Engineer: The target is the YfcL protein from Oceanospirillales: MNPYQQQADSLYNHLITMESGAEPEQLFLCSYLLGHISLASAEQGDTAEQFDQQVEHSLNDAFKVDKLSEQDISDIRSLWHTLTETHT

The starting nanobody, numbered sequentially along its chain, is: EVQVVESGGGLVQPGGSLRLSCAASGFTFSPSIIIMAWYRQAPGNQHERVAIIFDDDRTSYPDSVKGRFTISRDNAKNTGYLQMNSLKSEDTAVYYCARWDVLRGERAIFFYWGQGTQVTVSS

This is the structural model for those sequences.
């Protein structure tokens, strides 16, 4: 019922579905995003936009400390933008 | 608490070989899926992924190391390996182990990075 939690559930379930048929590279990207969506789901909020912003904050913080390549970061961001634009 | 520790770095001459190890310990769970990778960073450069092994044992390498580096693992020992052959001066870097543990039934994913091990290729 709460739009924040509805967005969390929607994106989580979409990524789980994508993982079921994923090639190994896509599996890695989905798994990385699922971790951050799970973290943001534990926070409080009122709107879908606040959820998306919380995930983006979590990703930006992680990109500062993780040893990911620039290609990894670019691919993760591209998948995230695709998810938030289409919600499919 | 889970820890990931690299070992096996050192000084080696061009054309030489090294085998890096990545030991994981401290688990209170059994993950459904384990993915492991090796990254490196030379001074002034960005991080580069040099090897990845997926849960089904498929592997991938960038062209810069393909044919020279081999990733493997022993899940019973929670240990991954990077065999590095025909080493070149441009392979000089700090090498980092990365491990992803997916607990599908728990909807939990854990990312672990080691502290790094130095590899120096110099005559």
């Amino acid at each position: 019922m709460n739009p924040y939690q509805q967005q969390a559930d929607s994106l989580y379930n979409h990524l789980i579905t994508m993982e079921s048929g994923a090639e190994p590279e896509q599996l890695f990207l989905c798994s990385y995003l699922l971790g951050h969506i799970s973290l943001a789901s534990a926070e409080q909020g009122d709107t879908a936009e606040q959820f998306d912003q919380q995930v983006e904050h979590s990703l930006n913080d992680a990109f500062k400390v993780d040893k990911l390549s620039e290609q990894d970061i670019s691919d993760i961001r591209s998948l995230w933008h695709t998810l938030t634009e289409t919600h499919t | 608490e889970v820890q990931v520790v690299e070992s096996g770095g050192g000084l080696v001459q061009p054309g030489g070989s090294l085998r890096l190890s990545c030991a994981a310990s401290g688990f209170t769970f059994s993950p459904s899926i384990i993915i492991m990778a090796w990254y490196r960073q030379a001074p002034g450069n960005q991080h580069e992924r040099v090897a990845i092994i997926f849960d089904d044992d498929r592997t991938s390498y960038p062209d810069s190391v393909k044919g020279r580096f081999t990733i493997s693992r022993d899940n019973a020992k929670n240990t991954g390996y990077l065999q590095m052959n025909s080493l070149k001066s441009e392979d000089t870097a700090v090498y980092y182990c990365a491990r992803w543990d997916v607990l599908r039934g728990e909807r939990a994913i854990f990312f672990y990075w080691g502290q790094g091990t130095q590899v120096t290729v110099s005559s």

Analyst: Every structure and every effect on binding here is a computational prediction, not a measurement.

Engineer: Does changing the binder's phenylalanine 111 to leucine compromise recognition of the target?

Analyst: No, predicted recognition is unaffected. Either side chain at this CDR3 position rests against the target's Tyr32, which suggests that the contact doesn't need an aromatic ring. The starting design remains the running best.

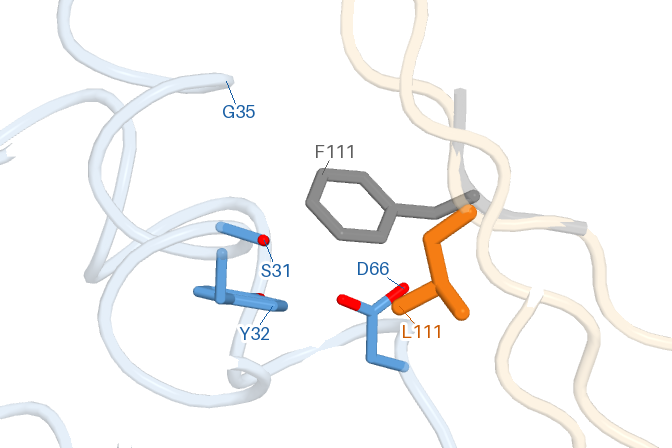
Phenylalanine 111 to leucine, with the old side chain gray, the new one orange, and target residues including Tyr32 and Asp66 blue. Only one of the repeated predictions is pictured each time, with dashes for its possible hydrogen bonds; a bond that most other predictions lack is treated as absent in the text.

Engineer: Is the design with valine 102 to leucine and arginine 107 to lysine a better binder than the running best?

Analyst: No, they're predicted to be on par, so neither CDR3 replacement is kept. Position 102 has no stable target contact either way. Lysine 107 preserves the packing against the target's Tyr12 and adds a salt bridge to Asp9 and a backbone hydrogen bond to Ser38, yet these bring no evident gain.

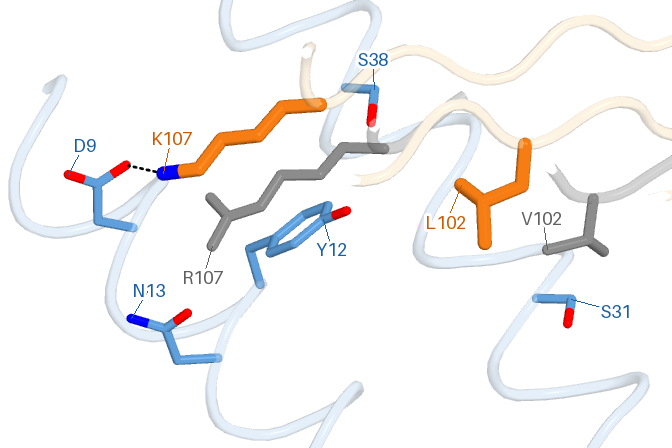
Arginine 107 to lysine and valine 102 to leucine, with target Asp9, Tyr12 and Ser38.

Engineer: I'm deciding whether to order arginine 58 to phenylalanine. Does it bind better or worse?

Analyst: Worse; predicted binding drops. This CDR2 arginine lies against the target's Pro24, and with phenylalanine the binder can't be placed reliably. A flexible, positive side chain may suit this acidic neighborhood better than a rigid ring.

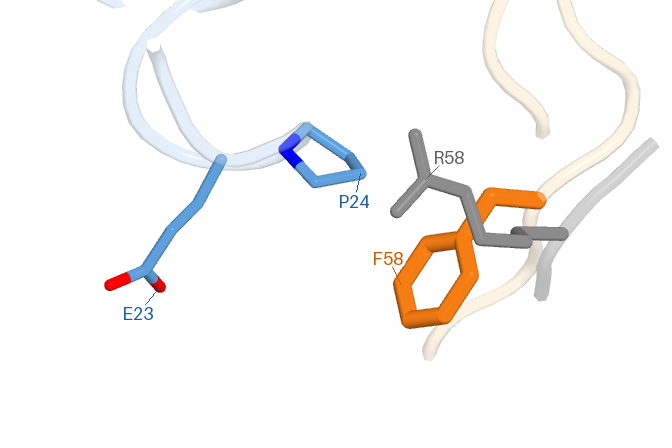
Arginine 58 to phenylalanine, beside target Glu23 and Pro24.

Engineer: Does serine 30 to threonine compromise recognition?

Analyst: No, modelled recognition is about the same. Neither residue at this CDR1 position holds a target contact, which probably explains the tolerance. Elsewhere, the binder's Phe111 picks up the target's His36, but the running best stays as it is.

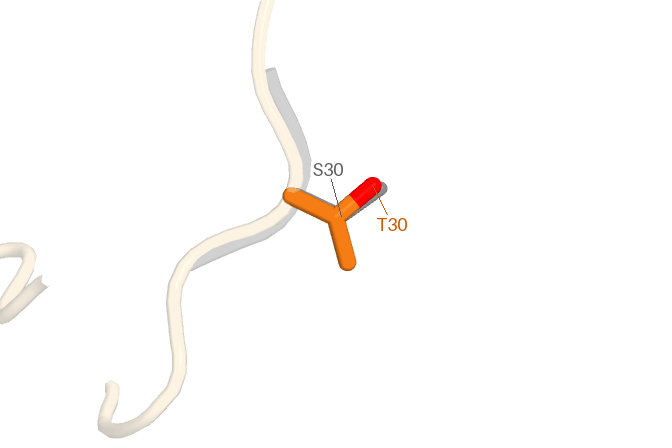
Serine 30 to threonine, with the old binder laid onto the new pose and no target residue near enough to draw.

Engineer: Do phenylalanine 54 to methionine, serine 60 to arginine and arginine 107 to methionine make a better binder?

Analyst: No, it's predicted to be a far poorer binder. In the running best, Phe54 in CDR2 covers the target's Pro24 and Phe28, Ser60 grazes its Glu25, and Arg107 leans on its Tyr12. The new design has no dependable pose, and the loss can't be assigned to any one replacement.

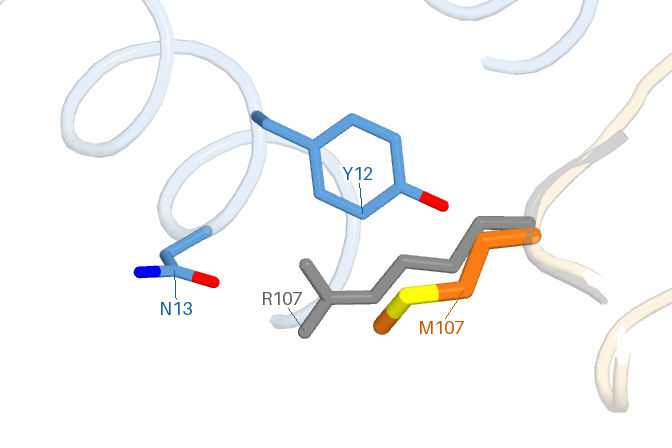
Arginine 107 to methionine, laid onto the earlier design's pose near target Tyr12 and Asn13.

Engineer: With phenylalanine 54 to tyrosine and phenylalanine 111 to threonine, is binding better or worse?

Analyst: Neither, it's expected to be about the same, and both are set aside. Tyrosine 54 keeps the target's Pro24 but trades Phe28 for Glu25, while the smaller threonine 111 only brushes Tyr32 and Asp66. The binder's Ile35 gains the target's Phe28 as its Ile109 loses the target's Leu34, so gains and losses may cancel.

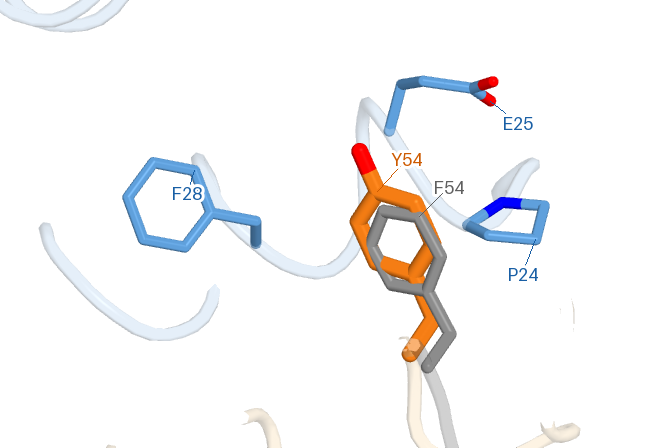
Phenylalanine 54 to tyrosine, with target Pro24, Glu25 and Phe28.

Engineer: Does combining phenylalanine 54 to tyrosine, arginine 107 to lysine and phenylalanine 111 to arginine compromise recognition?

Analyst: Yes, predicted recognition is compromised, and the pose is uncertain. The first two replacements are tolerated in earlier designs, so suspicion falls on arginine 111, which puts a charge where a hydrophobic ring meets the target's Tyr32. The combination could also be responsible.

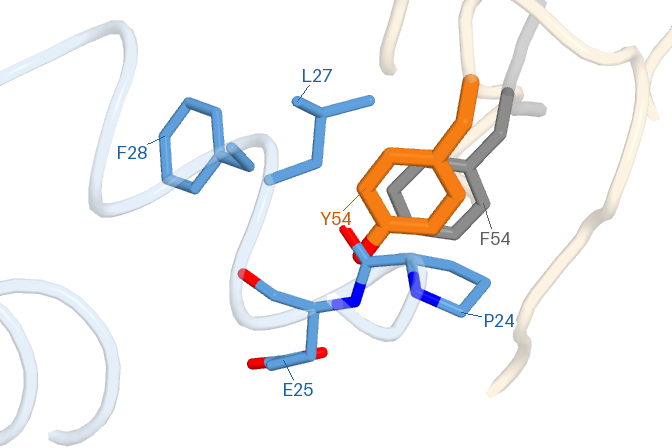
Phenylalanine 54 to tyrosine, with target Pro24, Glu25, Leu27 and Phe28.

Engineer: Is the design with arginine 58 to lysine, arginine 104 to lysine and isoleucine 109 to glycine a better binder?

Analyst: No, it's computed to be on par, so the start still stands. Lysine 58 retains the target's Pro24. In CDR3, lysine 104 keeps the salt bridge to the target's Glu19, adding packing with Ile16 and a backbone hydrogen bond to Tyr12. That may offset glycine 109, which gives up packing against the target's Ser31, Leu34 and Gly35 and only skims Gly35 and Ser38.

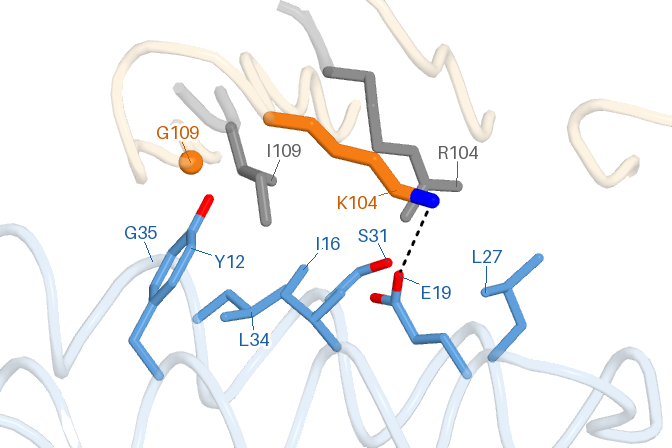
Arginine 104 to lysine and isoleucine 109 to glycine, with target Ile16, Glu19, Leu34 and Gly35.

Engineer: If I order phenylalanine 54 to aspartate, should I expect better or worse binding?

Analyst: Better; predicted binding improves, and this becomes the running best. Aspartate stays on the target's Pro24 and meets Leu27 instead of Phe28. The binder's Ile35, Ile52 and Arg104 gain packing with the target's Leu27, Pro24 and Ile16, respectively. No salt bridge to the aspartate appears, so its short, polar side chain may help by letting other residues settle closer.

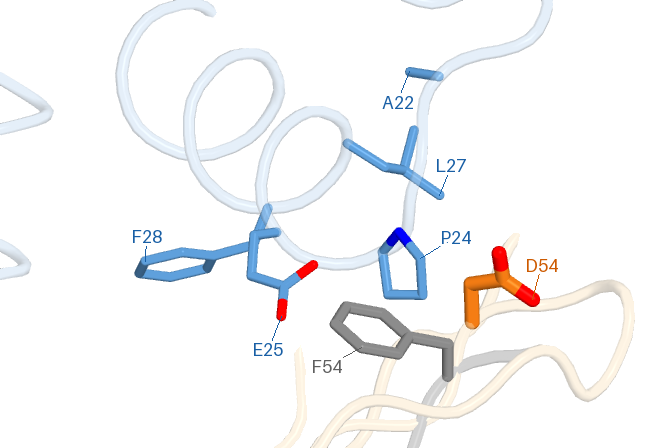
Phenylalanine 54 to aspartate, with target Pro24, Leu27 and Phe28.

Engineer: Do isoleucine 35 to glutamate, isoleucine 52 to asparagine and aspartate 54 to glycine compromise recognition?

Analyst: Yes, severely in the prediction, with no trustworthy pose. In the running best, these CDR1 and CDR2 residues together cover the target's Pro24, Leu27 and Phe28. Charged or polar groups in place of both isoleucines probably suit that hydrophobic patch badly, and glycine may loosen the loop.

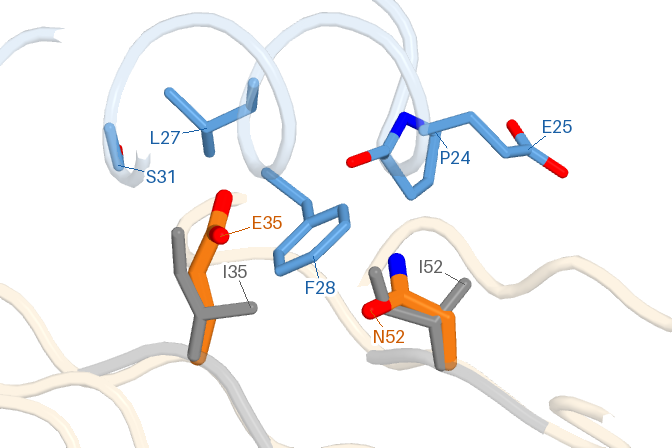
Isoleucine 35 to glutamate and isoleucine 52 to asparagine, laid onto the earlier pose by target Pro24, Leu27 and Phe28.

Engineer: Do aspartate 54 to leucine, arginine 58 to lysine and arginine 107 to asparagine give a better binder?

Analyst: No, a much poorer one is predicted. In the running best, the binder's Arg58 hydrogen-bonds to the backbone of the target's Ala22, and its Arg107 now engages the target's Asp9, Tyr12 and Ser38. The replacements put these contacts at risk along with those of Asp54, but without a reliable pose the cause stays open.

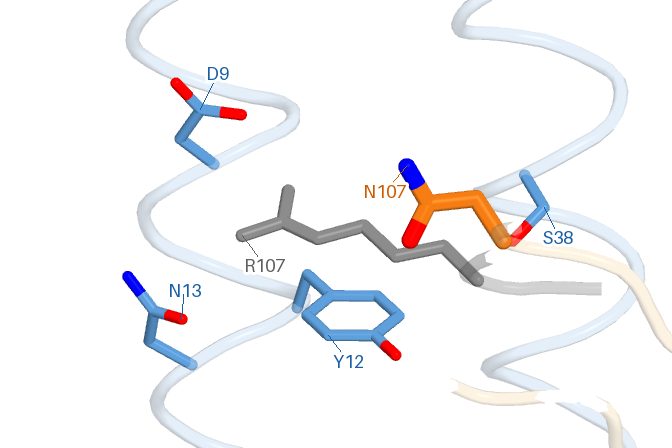
Arginine 107 to asparagine, laid onto the earlier pose by target Asp9, Tyr12 and Ser38.

Engineer: Does aspartate 54 to tyrosine with arginine 107 to lysine bind better or worse?

Analyst: Much worse; computed binding drops sharply and no clear pose emerges. Lysine 107 can reach the target's Asp9, Tyr12 and Ser38 in an earlier design, so the likelier cause is the return of a bulky ring beside its Pro24, though this pair doesn't isolate that.

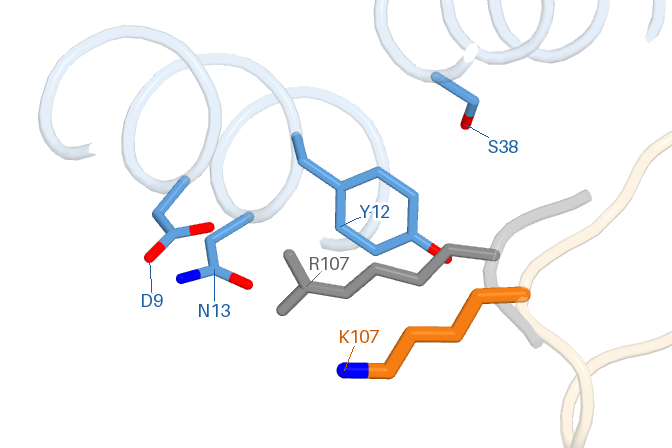
Arginine 107 to lysine, laid onto the earlier pose by target Asp9, Tyr12 and Ser38.

Engineer: Do isoleucine 109 to alanine and phenylalanine 111 to leucine compromise recognition?

Analyst: No, predicted recognition improves greatly, and both enter the running best. Alanine 109 only grazes the target's Ser31, Leu34 and Gly35, where isoleucine packs. Leucine 111 keeps the target's Tyr32 but loses Gly35, and the binder's Asp54 leaves the target's Leu27. These thinner contacts don't explain the gain, though smaller side chains may seat CDR3 more comfortably on the helix.

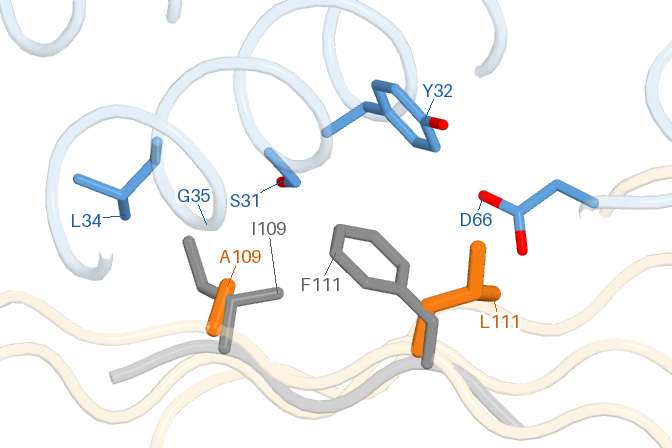
Isoleucine 109 to alanine and phenylalanine 111 to leucine, with target Ser31, Tyr32, Leu34 and Gly35.

Engineer: Is the arginine 107 to threonine design a better binder than the running best?

Analyst: No, it's modelled as a far poorer binder. Threonine keeps the contacts with the target's Tyr12 and Ser38 but, being short and neutral, loses the salt bridge to Asp9. The binder's Arg104 also slips off the target's Ile16. A long, positive side chain seems important at 107.

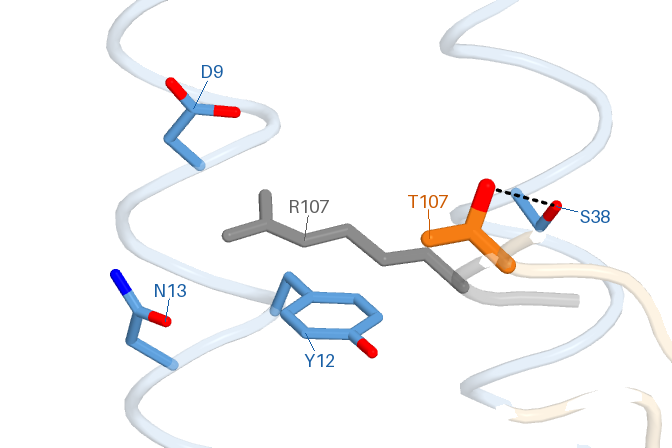
Arginine 107 to threonine, with target Asp9, Tyr12 and Ser38.

Engineer: I'm considering isoleucine 35 to leucine, aspartate 54 to isoleucine and arginine 58 to phenylalanine. Better or worse?

Analyst: Worse; expected binding drops. Leucine 35 adds the target's Phe28 and isoleucine 54 adds its Leu27, but phenylalanine 58 can't hydrogen-bond to its Ala22 backbone. The binder's Ile52 also loses the target's Pro24 and Glu25. The added hydrophobic packing apparently doesn't cover those losses.

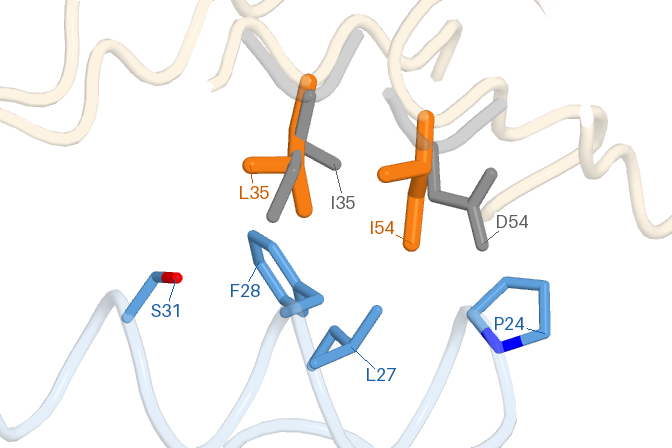
Isoleucine 35 to leucine and aspartate 54 to isoleucine, with target Pro24, Leu27 and Phe28.

Engineer: Do isoleucine 52 to leucine and arginine 107 to phenylalanine compromise recognition?

Analyst: Yes, recognition is predicted to suffer. Leucine 52 touches the same target residues as isoleucine: Pro24, Glu25 and Phe28. Phenylalanine 107 holds the target's Tyr12 and Ser38 but has no charge to pair with Asp9, which makes it the more plausible cause.

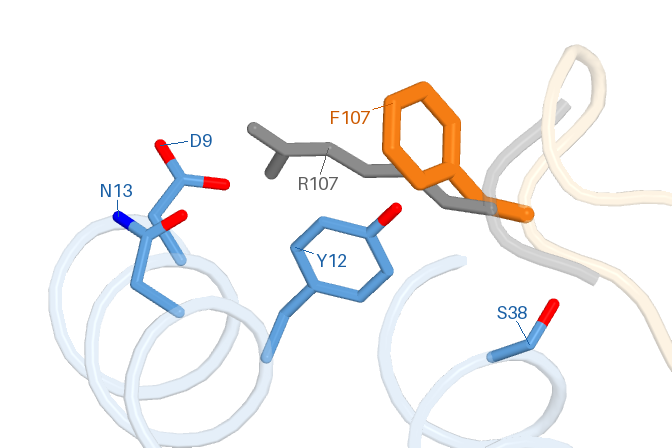
Arginine 107 to phenylalanine, with target Asp9, Tyr12 and Ser38.

Engineer: Does aspartate 54 to tyrosine alone make a better binder?

Analyst: No, it's predicted to be far poorer. Tyrosine keeps the target's Pro24 and adds packing and hydrogen bonds with Glu25, which also gains a salt bridge from the binder's Arg49. However, the binder's Ile35 and Ile52 lose the target's Leu27 and Pro24, and its Gln46 loses a hydrogen bond to the target's Glu70. The ring may win local contacts by disturbing the wider fit.

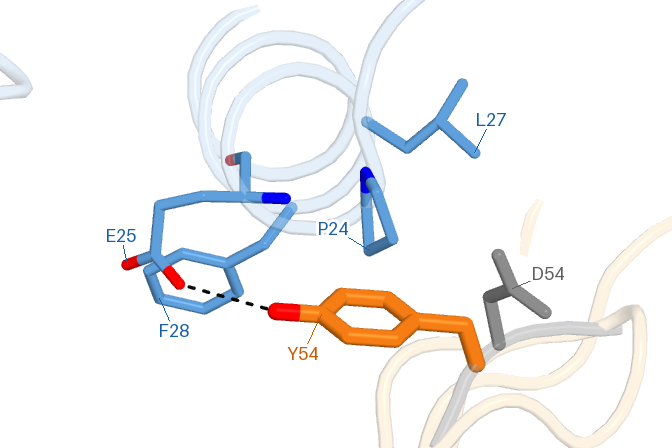
Aspartate 54 to tyrosine, with target Pro24, Glu25 and Leu27.

Engineer: With isoleucine 33 to methionine, isoleucine 35 to leucine and alanine 109 to tryptophan, is binding better or worse?

Analyst: Better; modelled binding improves, and all three are carried forward. Tryptophan 109 spans the target's Tyr12, Ile16, Ser31 and Leu34. In CDR1, leucine 35 reaches the target's Phe28 as well as Leu27, while position 33 loses its faint touch on Leu27. The new packing may outweigh the contacts that the binder's Ile52, Asp54 and Arg104 lose with the target's Glu25, Pro24 and Ile16, but no single replacement can be credited.

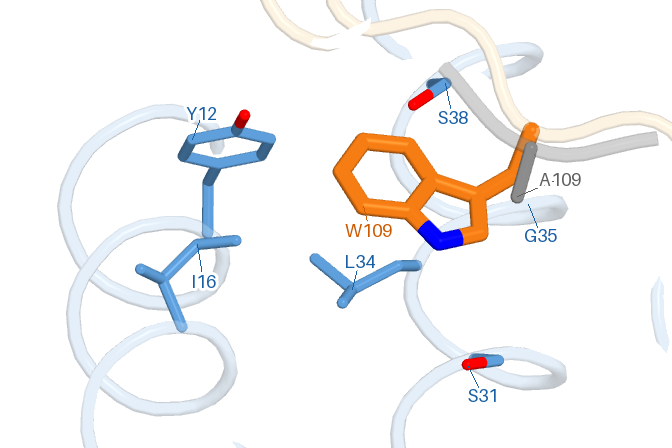
Alanine 109 to tryptophan, with target Tyr12, Ile16, Ser31 and Leu34.

Engineer: Do tryptophan 100 to leucine and tryptophan 109 to alanine compromise recognition?

Analyst: No, predicted recognition improves, making this the running best. Leucine 100 in CDR3 keeps the target's Phe28 and Ser31 and adds Tyr32, while alanine 109 retains only Leu34. The binder's Met33, Ala37 and Arg49 gain packing with the target's Leu27, Phe28 and Glu25, respectively, although its Ser60 loses a hydrogen bond to that glutamate. Shedding two bulky rings may let the surfaces close together.

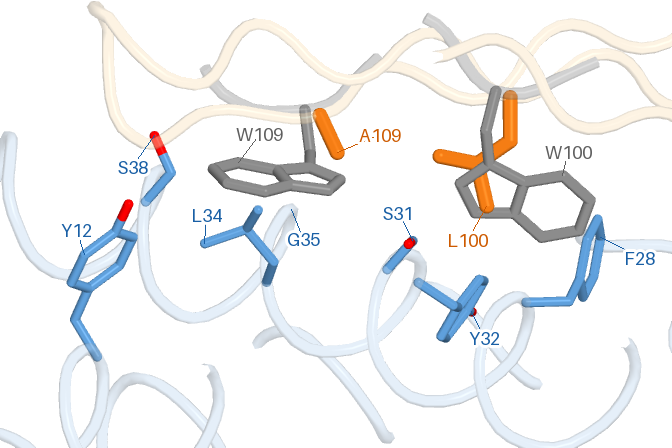
Tryptophan 100 to leucine and tryptophan 109 to alanine, with target Phe28, Ser31, Tyr32 and Leu34.

Engineer: Which design is best overall?

Analyst: That last one, which is predicted to bind far better than the start and has a confidently modelled interface. It differs by Met33, Leu35, Asp54, Leu100, Ala109 and Leu111, and its sequence is: EVQVVESGGGLVQPGGSLRLSCAASGFTFSPSMILMAWYRQAPGNQHERVAIIDDDDRTSYPDSVKGRFTISRDNAKNTGYLQMNSLKSEDTAVYYCARLDVLRGERAAFLYWGQGTQVTVSS

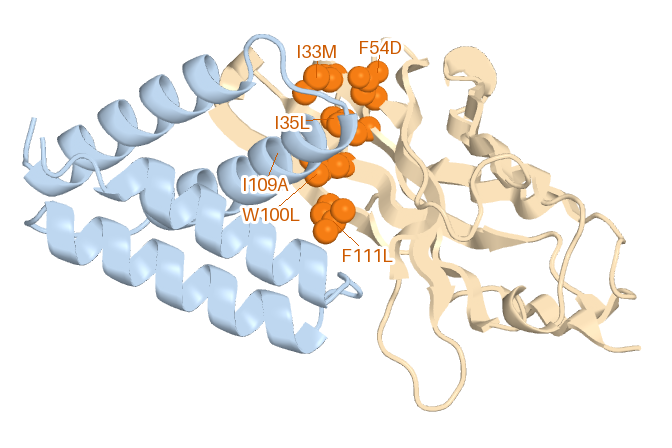
The whole final complex, with the target pale blue, the binder pale orange and side chains that differ from the start as orange spheres.

Engineer: What does this target want from a binder?

Analyst: The predictions favor moderately sized hydrophobic side chains at binder positions 35, 52, 100 and 111, covering the target's Pro24, Leu27, Phe28 and Tyr32. They favor aspartate at binder position 54. Alanine suits 109, although tryptophan there also appears in an improved design.

Around that core, they favor long, positive side chains at binder positions 58, 104 and 107, facing the target's Ala22 backbone, Glu19 and Asp9. The binder's framework residues Tyr39, Gln46, His47, Arg49, Tyr96 and Trp113 hold the target's stretch from Asp66 to Asp72, though no replacement tests them.

The predictions argue against swapping the binder's Asp54 for something bulky or removing the charge at 58 or 107 and, less certainly, against polar residues at 35 and 52 or a charge at 111. They appear to reward the fit of the whole surface more than extra contacts at any one residue.